# Minibinder variants against phytanoyl-CoA dioxygenase PhyH

The target was phytanoyl-CoA dioxygenase PhyH from Flavobacteriaceae.

Target sequence: MENTDVSIEKLAQQCFHAVFKTDTDKPGFHHFYFGKNNTPLEFRTIMTTLKKELSLLSETHFSKKLSYHWLVRFDQQVNTPFHVDNAGDQSFLLLGYEPSEVESELHIADYHAFAKANDHEHIVNFTPVFKEDESLLAPFTTKLKSFNKEAYHIVIMNNSNATLPAATLGVYHKAVIVKQDFSKSRVVNSMVLNMTSEDRSFKDRQMEEKYLNTTTIST

Starting minibinder: LKMPDLSKLDANDPEDLEELLNFFEAVENKFVKQAEERDPSEAMDQMIQMTRKMKKKLKSDDPFFKKNPDLVLFLIDEIKKHLHSFPDFEESEV

Modelled complex:
């Protein structure tokens, strides 16, 4: 009996079209999950396979590869403001959530839609951390809630800043820990990818080797 | 490299501010050494520039830190993620 599964290649195509956006019709993010039968190592392998497929698509459409800015697995329960991660001007974030009993939310704000609705000065005054009243972002915010305790989740989002001319358009993100419980783990895999013309394949393989083979979780 | 305990940080305490400045100085030195010896890249240059910019903000009496203590925690966590990604990095190395 054969089961039909969505391949990582097809998932990468869906993620690429949703996230590597050059327009402001929808915010550049995509969320999906895997069933509870995965292991942490299988999940890390999915993360690195997804990077490989996204890098091939990026090369085809933008003539640039993707290379790791960082690739880590951490156990943290930390609130953040709305921000982009410090990385290249054209960059992409994958957050891989392992099953957790610690309830958290991921809020995603379309800062280009916000700037357009308010005036062009917001695009010119873009900052990596949103410095105004965050309630101003509410009409442009998608809240991802209720991550399944027994599933592995991936959220991929555009981490690019608003510099001109933009190849792709980013979003702000914000982590919200609903209730901290340090007796329990919240393990997140974080992958930030820079769009680059450099050949970093050897360095990327070294980072992947550490990531795939480590049992250590950064705190 | 020793990570500061930001849960105890008081932005008005000169000793806590100095601890944070020393941390960012040590981080900058480690990123510069990594870039020169092992990983010269645009990504490493951007991390060096970010670290230098934060040191300038902390020295300038800029109220940014006092108004945004959670942001400082966030930036330290980003630095930890980058350091942990180095193939030969050992945690708690000082």
């Amino acid at each position: 009996m054969e089961n039909t599964d969505v391949s990582i290649e097809k998932l990468a195509q869906q993620c690429f079209h949703a996230v590597f956006k050059t327009d402001t019709d929808k915010p550049g993010f995509h969320h999906f999950y895997f069933g509870k039968n995965n292991t942490p190592l299988e999940f890390r392998t999915i993360m690195t396979t997804l990077k490989k497929e996204l890098s091939l698509l990026s090369e085809t459409h933008f003539s640039k590869k993707l290379s790791y800015h960082w690739l880590v697995r951490f156990d943290q329960q930390v609130n953040t403001p709305f921000h982009v991660d410090n990385a290249g001007d054209q960059s992409f974030l994958l957050l891989g959530y392992e099953p957790s009993e610690v309830e958290s939310e991921l809020h995603i704000a379309d800062y280009h839609a916000f700037a357009k609705a308010n005036d062009h000065e917001h695009i010119v005054n873009f900052t990596p951390v949103f410095k105004e009243d965050e309630s101003l972002l509410a009409p442009f915010t998608t809240k991802l809630k209720s991550f399944n305790k027994e599933a592995y989740h991936i959220v991929i989002m555009n981490n690019s800043n608003a510099t001109l001319p933009a190849a792709t358009l980013g979003v702000y993100h914000k982590a919200v820990i609903v209730k901290q419980d340090f007796s329990k783990s919240r393990v997140v895999n974080s992958m930030v990818l820079n769009m680059t013309s450099e050949d970093r394949s050897f360095k990327d393989r070294q980072m992947e080797e550490k990531y795939l083979n480590t049992t250590t979780i950064s705190t | 490299l020793k990570m500061p305990d930001l849960s105890k940080l008081d932005a008005n305490d000169p000793e806590d501010l100095e601890e944070l400045l020393n941390f960012f100085e040590a981080v900058e030195n480690k990123f510069v050494k990594q870039a020169e010896e092992r990983d010269p890249s645009e990504a490493m240059d951007q991390m060096i520039q970010m670290t230098r910019k934060m040191k300038k903000k902390l020295k300038s009496d800029d109220p940014f830190f006092k108004k945004n203590p959670d942001l400082v925690l966030f930036l330290i966590d980003e630095i930890k993620k980058h350091l942990h990604s180095f193939p030969d990095f050992e945690e708690s190395e000082v």

All structures and binding changes described here were predicted by computation, not observed in experiments.

## Helix 4 and the target strand around Trp70

The first variant, K81W+S85Y, was predicted to weaken binding relative to the starting design. Both positions lay on binder helix 4. Lys81 had rested against target Trp70, Val72 and Phe74, while Ser85 had touched Trp70 and hydrogen-bonded to the backbone of target Leu71. With both replaced by large aromatics, the binder could not be placed reliably. The rings may have been too bulky to fit against this strand, and neither was kept.

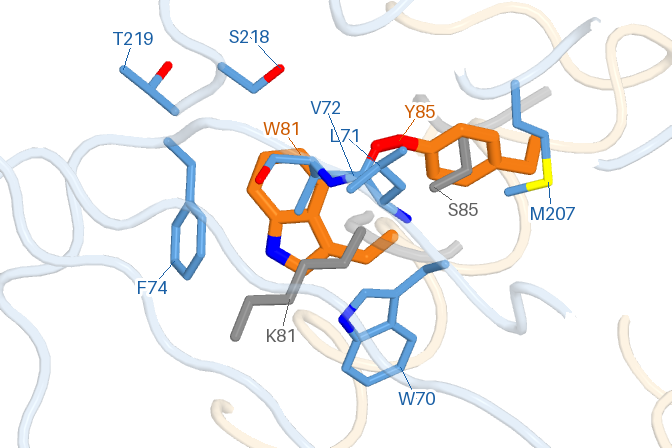
Close-up of K81W+S85Y, with old side chains in gray, new ones in orange, and target Trp70, Leu71, Val72, Phe74, Met207, Ser218 and Thr219 in blue. Throughout, dashed lines are the polar contacts of just the one model drawn; the text follows the consensus of the predictions, so the two can differ.

For H84N+S85V, also made from the starting design, the predicted effect was negative. Binder His84 had leaned on target Ser218 and used its backbone to hydrogen-bond to target Lys210. The variant gave no dependable complex, so its new contacts were unknown. Valine lacks the hydroxyl of binder Ser85 and branches close to the backbone, a plausible cost that could not be separated from that of the asparagine.

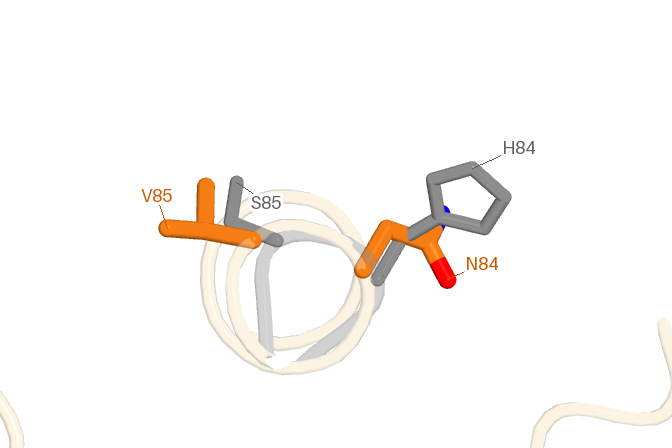
Close-up of H84N+S85V, with the old binder laid onto the new pose.

E78H+S85Y was computed to be unfavorable against the starting design. Binder Glu78 had contacted target Trp70, Asp85 and Asn86, hydrogen-bonding to the Asn86 backbone but bringing its negative charge close to Asp85. Histidine removed that charge, yet the binder's position became uncertain. Any relief may have been outweighed by the accompanying tyrosine.

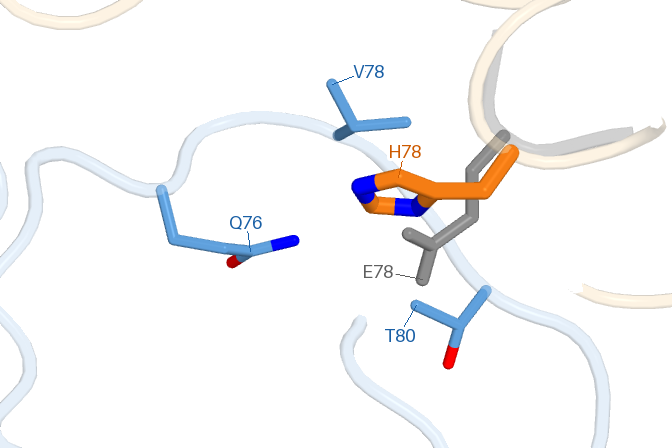
E78H with target Gln76, Val78 and Thr80, the old binder superimposed on the new pose.

Predicted binding was reduced when the starting design received F74N+H84Y. Binder Phe74 had lain against target loop residues Thr80 and His83, and a small polar asparagine would offer them much less surface. That loss was a reasonable suspect, but binder His84, beside target Ser218, changed too, and no trustworthy arrangement emerged to tell the effects apart.

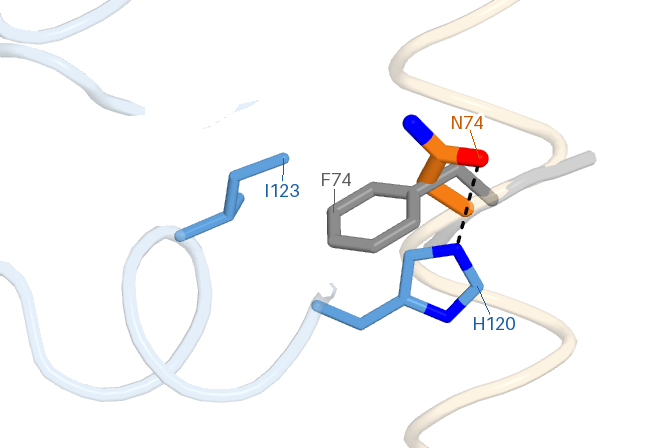
F74N with target His120 and Ile123, the old binder overlaid on the new pose.

H82Y+S85V was predicted to be damaging, so the starting design remained the best so far. Binder His82 had sat against target His69 and Trp70, but the placement of the variant was too doubtful to show what tyrosine did there. Each variant that replaced binder Ser85 had now fared poorly, with different partner mutations. This suggested a need for a small side chain at that position, although the serine had not been changed alone.

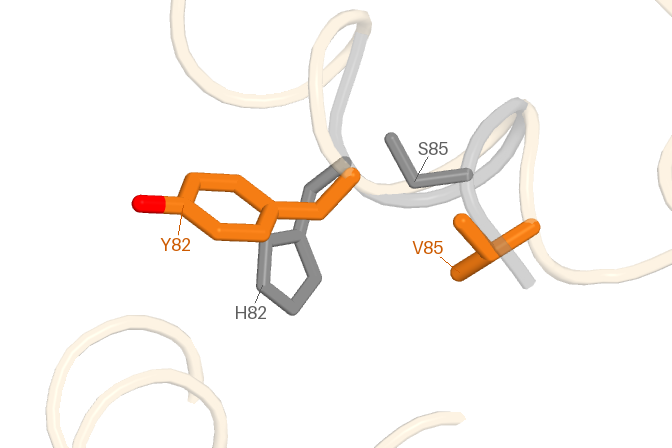
Close-up of H82Y+S85V, with the old binder superimposed on the new pose.

E78Q+H84V was predicted to strengthen binding and became the best design so far. Binder Gln78 kept the contacts with target Trp70 and Asp85 and the hydrogen bond to the Asn86 backbone. It also hydrogen-bonded to Asp85, where glutamate had presented a like charge. Binder Val84 traded target Ser218 for the hydrophobic Val72 and retained the backbone bond to Lys210.

Elsewhere, binder Pro87 reached target Met207, the backbone of binder Phe89 bonded to target Lys210, and binder Glu42 came near the like-charged target Glu198. Turning a repulsion into a hydrogen bond was an attractive explanation for the gain, but the valine may have contributed as well.

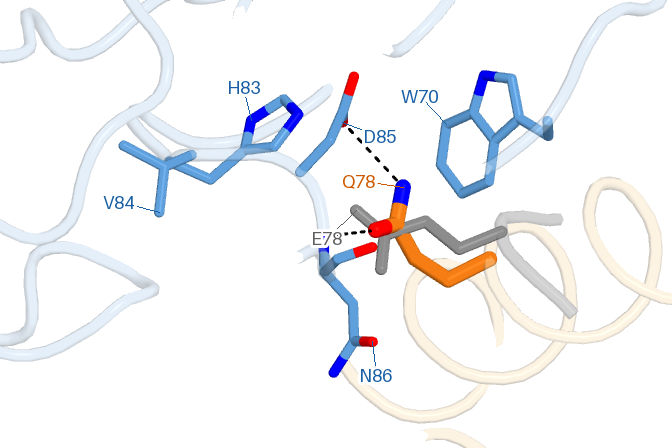
E78Q among target Trp70, His83, Val84, Asp85 and Asn86.

## The edges near target Gln76 and Lys210

D77A, added to the E78Q+H84V design, was predicted to be tolerated, with no clear gain or loss. Binder Asp77 on helix 4 had hydrogen-bonded to target Gln76, whereas alanine made no lasting contact. The bond apparently contributed little, perhaps because water could satisfy these polar groups about as well. The mutation was not carried forward.

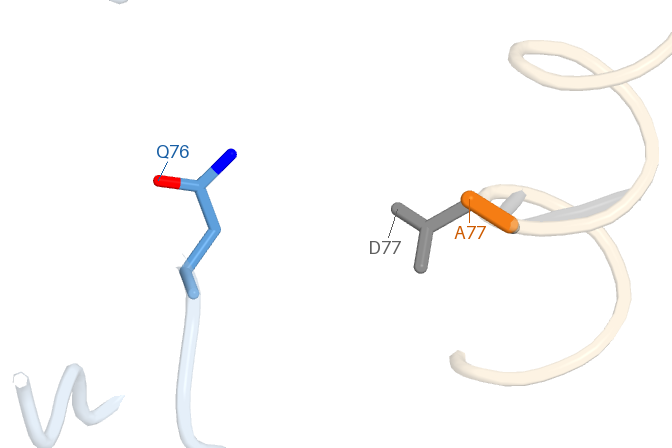
D77A beside target Gln76.

With D77N, predicted binding was essentially unchanged from the best design so far. The neutral amide only grazed target Phe74, Gln76 and Val78, in place of the hydrogen bond to Gln76. Binder Phe74 also lost contact with target Val129, and binder Lys57 approached the like-charged target Lys131. Asp77 stayed in the binder, although its charge seemed dispensable.

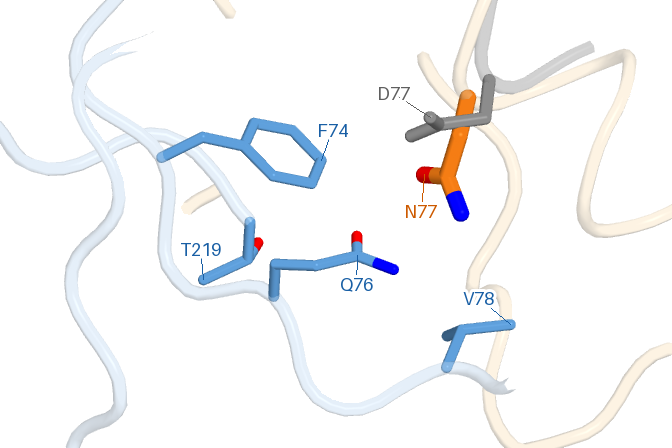
D77N with target Phe74, Gln76, Val78 and Thr219.

The predicted effect of F89W was neutral, and it was not kept. Phe89, in the binder loop after helix 4, had hydrogen-bonded to target Lys210 through its backbone, while tryptophan merely brushed that residue. The larger ring appeared to find no surface to cover.

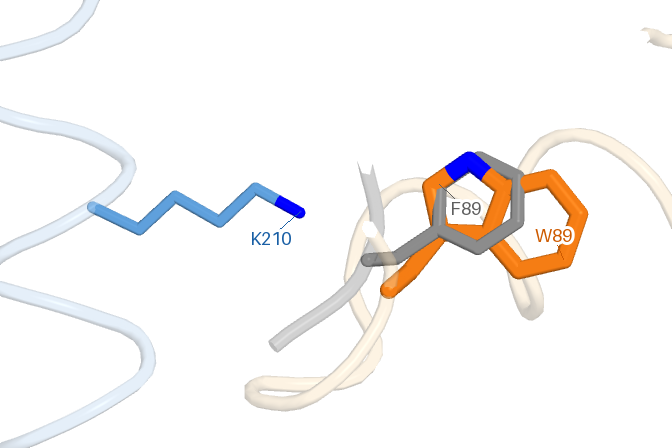
F89W next to target Lys210.

A43L+D77E was computed to be about as favorable as E78Q+H84V alone, which remained the best design so far. On binder helix 2, Ala43 had scarcely reached target Arg200, and leucine settled against target His69. Meanwhile, binder Glu77 kept only a glancing contact with target Gln76, and binder Phe64 parted from target Lys131. These changes may have cancelled, or each may have mattered little.

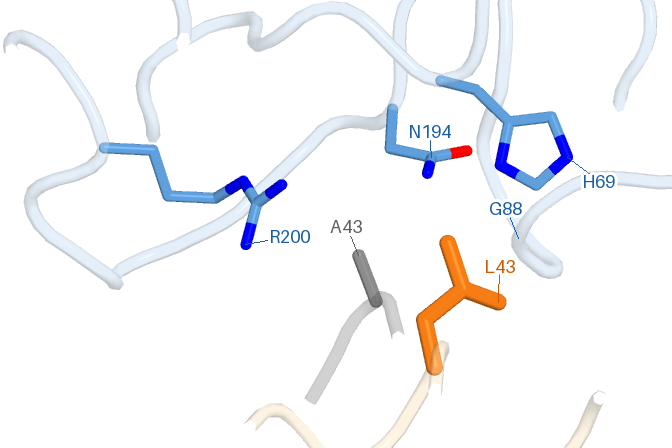
A43L with target His69, Gly88, Asn194 and Arg200.

## The polar patch at target His69, Asp85 and Asn86

H82E was predicted to be highly advantageous and joined E78Q+H84V in the best design so far. In the preceding design, binder His82 had simply rested on target His69. Glutamate hydrogen-bonded to target His69 and Asn86 and lay against His69 and Trp70. A carboxylate on a flexible stem can accept hydrogen bonds from separate donors, which probably let it link the target's strand and loop.

The binder also shifted. Its Ser7 met target Phe182, its Asp39 formed a salt bridge with target Lys203, and its Glu42 moved from near target Glu198 to near another acid, Asp89. Binder Phe64 and Leu71 left target Lys131 and Val129, respectively. The gain belonged to this mutation, though some of it may have come through the repositioning.

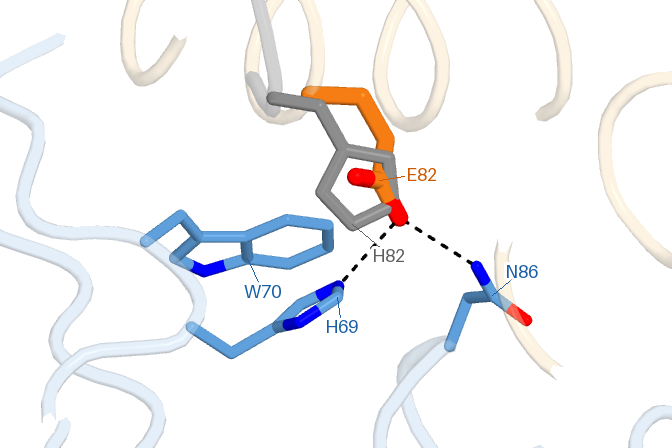
H82E with target His69, Trp70 and Asn86.

Adding S7L+Q78M to this new design had a negative predicted effect, and both mutations were dropped. Binder Met78 touched target Asn86 but gave up the hydrogen bond from Gln78 to target Asp85. In a binder loop, Leu7 made less contact with target Phe182 than serine had, and binder Ser85 lost its bond to the target Leu71 backbone. Depriving Asp85 of a polar partner was a likely cost, though not an isolated one.

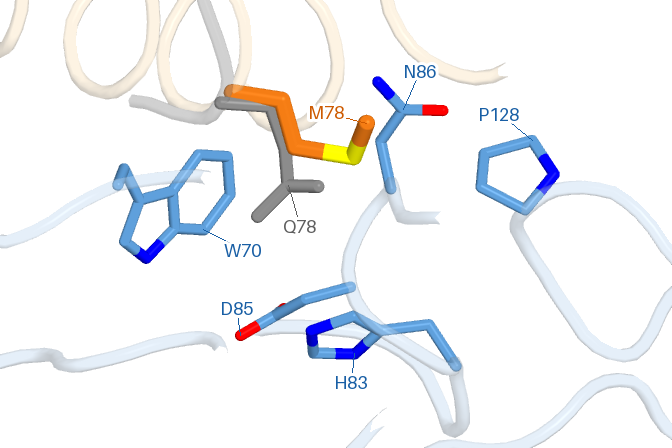
Q78M amid target Trp70, His83, Asp85, Asn86 and Pro128.

Q78K+E82H was predicted to weaken binding greatly compared with the best design so far. Binder Lys78 formed a salt bridge with target Asp85 in place of the glutamine's hydrogen bond, and touched target Trp70. The restored binder His82 contacted target His69 and bonded to its backbone, but lacked the link to Asn86.

The binder shifted, separating its Ser7 from target Phe182 and breaking the bond between its Ala43 backbone and target Asn86. Given the result for H82E alone, its reversal probably explained much of the decline. Whatever the salt bridge offered, it did not compensate.

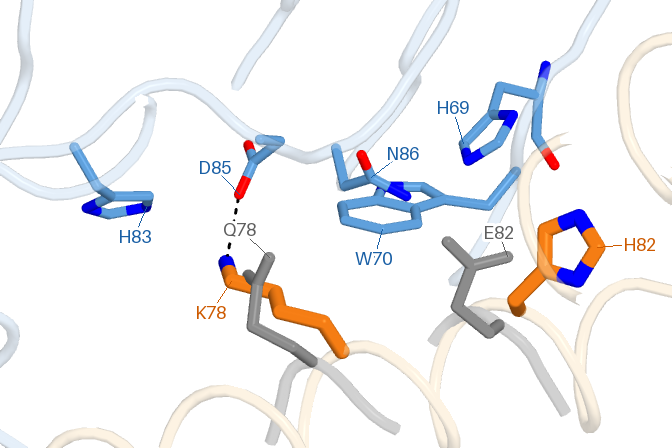
Q78K+E82H with target His69, Trp70, His83, Asp85 and Asn86.

## Along the target from His69 to Val78

K81M+S85F was computed to be strongly unfavorable and was not retained. In the best design so far, binder Lys81 still lay across target Trp70, Val72 and Phe74, and binder Ser85 still bonded to the target Leu71 backbone. The variant had no reliable docked arrangement. Although this surface is rich in hydrophobic side chains, phenylalanine may have crowded the strand while sacrificing the serine's hydroxyl. Losing the lysine's amine could also have mattered.

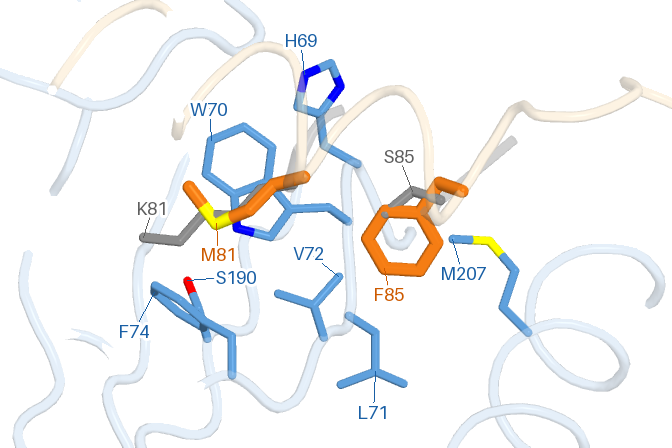
K81M+S85F with target His69, Trp70, Leu71, Val72, Phe74, Ser190 and Met207.

D5Y+V84Y left predicted binding about the same, so the best design so far stood. Binder loop position 5 had no persistent target contact with either side chain. Binder Tyr84 exchanged the valine's contact with target Val72 for Phe74 and Ser218, preserving the backbone bond to Lys210, to which the backbone of binder Phe86 also bonded. Position 84 thus seemed to accept quite different sizes. This cast more suspicion on F74N in the earlier F74N+H84Y variant, although the backgrounds differed.

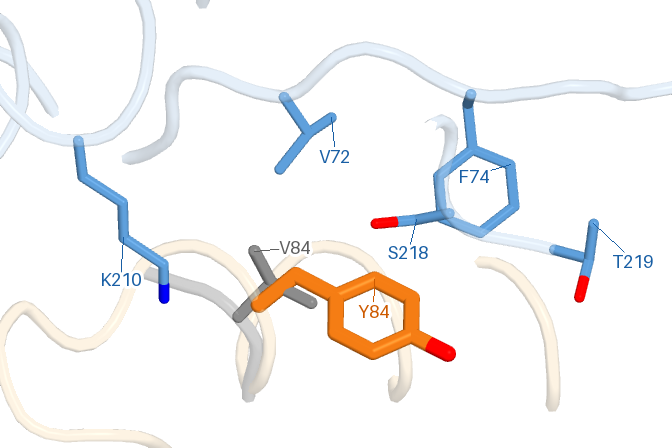
V84Y with target Val72, Phe74, Lys210, Ser218 and Thr219.

Predicted binding was improved by P63E+L73K, and both mutations entered the best design so far. Neither proline nor glutamate at position 63, on binder helix 3, steadily contacted the target. On helix 4, Leu73 had rested against target Val78, which lysine only skimmed. Binder Leu71 also left target Pro81, and binder Ser85 lost its bond to the target Leu71 backbone.

The contacts did not explain the improvement. Removing a helical proline or making an edge position more polar might have benefited the binder's own fold, but that remained conjecture.

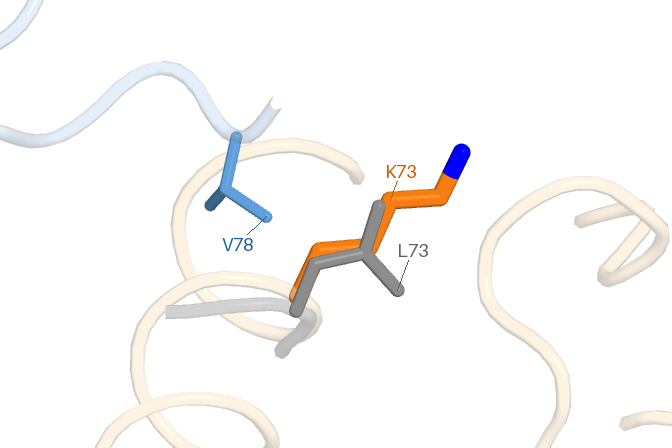
L73K beside target Val78.

E82V, made on that design, was predicted to be damaging and was not kept. Binder Val82 still lay against target His69 and Trp70 but could not reproduce the glutamate's hydrogen bonds to His69 and Asn86. Binder Gln78 gained contacts with target Trp70, Asp85 and the Asn86 backbone, while binder Lys80 lost its packing against target Phe74 and Thr219. Together with the histidine variants, this suggested that position 82 depended on specific polar bonds more than on filling space.

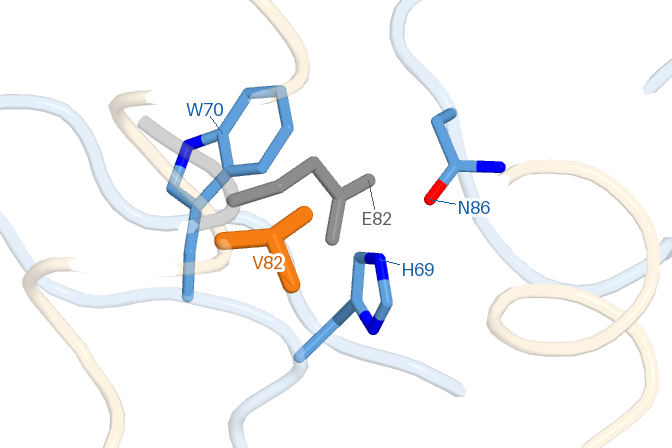
E82V with target His69, Trp70 and Asn86.

## The whole interface

The best design overall carried P63E+L73K+E78Q+H82E+H84V. Its predicted binding was greatly improved over the start, and its interface was modelled with confidence.

Final sequence: LKMPDLSKLDANDPEDLEELLNFFEAVENKFVKQAEERDPSEAMDQMIQMTRKMKKKLKSDDEFFKKNPDLVKFLIDQIKKELVSFPDFEESEV

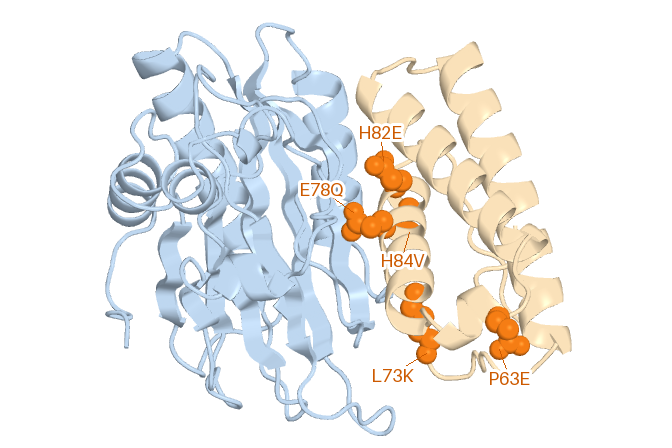
The final complex, with the target in pale blue, the binder in pale orange, and side chains that differ from the start as orange spheres.

The predictions favored an interface carried by binder helix 4. The clearest preference was for glutamate at position 82, bonding to target His69 and Asn86. At position 78, they pointed to a neutral hydrogen-bond donor such as glutamine facing target Asp85, though that evidence came from paired mutations.

They also supported keeping aromatic binder Phe74 against target Thr80, Pro81, His83 and Val129, and a small Ser85 against target Trp70. Binder Lys81 supplied a long chain across target Trp70, Val72 and Phe74, with a hydrogen bond to Gln76. None of these binder residues was changed alone. Position 84 accepted valine or tyrosine while its backbone held target Lys210, and the substitutions tried at positions 5, 43, 77 and 89 made little difference. Binder Glu63 and Lys73 were favored together, for unclear reasons.

The predictions argued against histidine or valine at position 82 and, less directly, against an acid or methionine at 78, a small polar residue at 74, hydrophobic replacements at 81, and bulky or branched side chains at 85.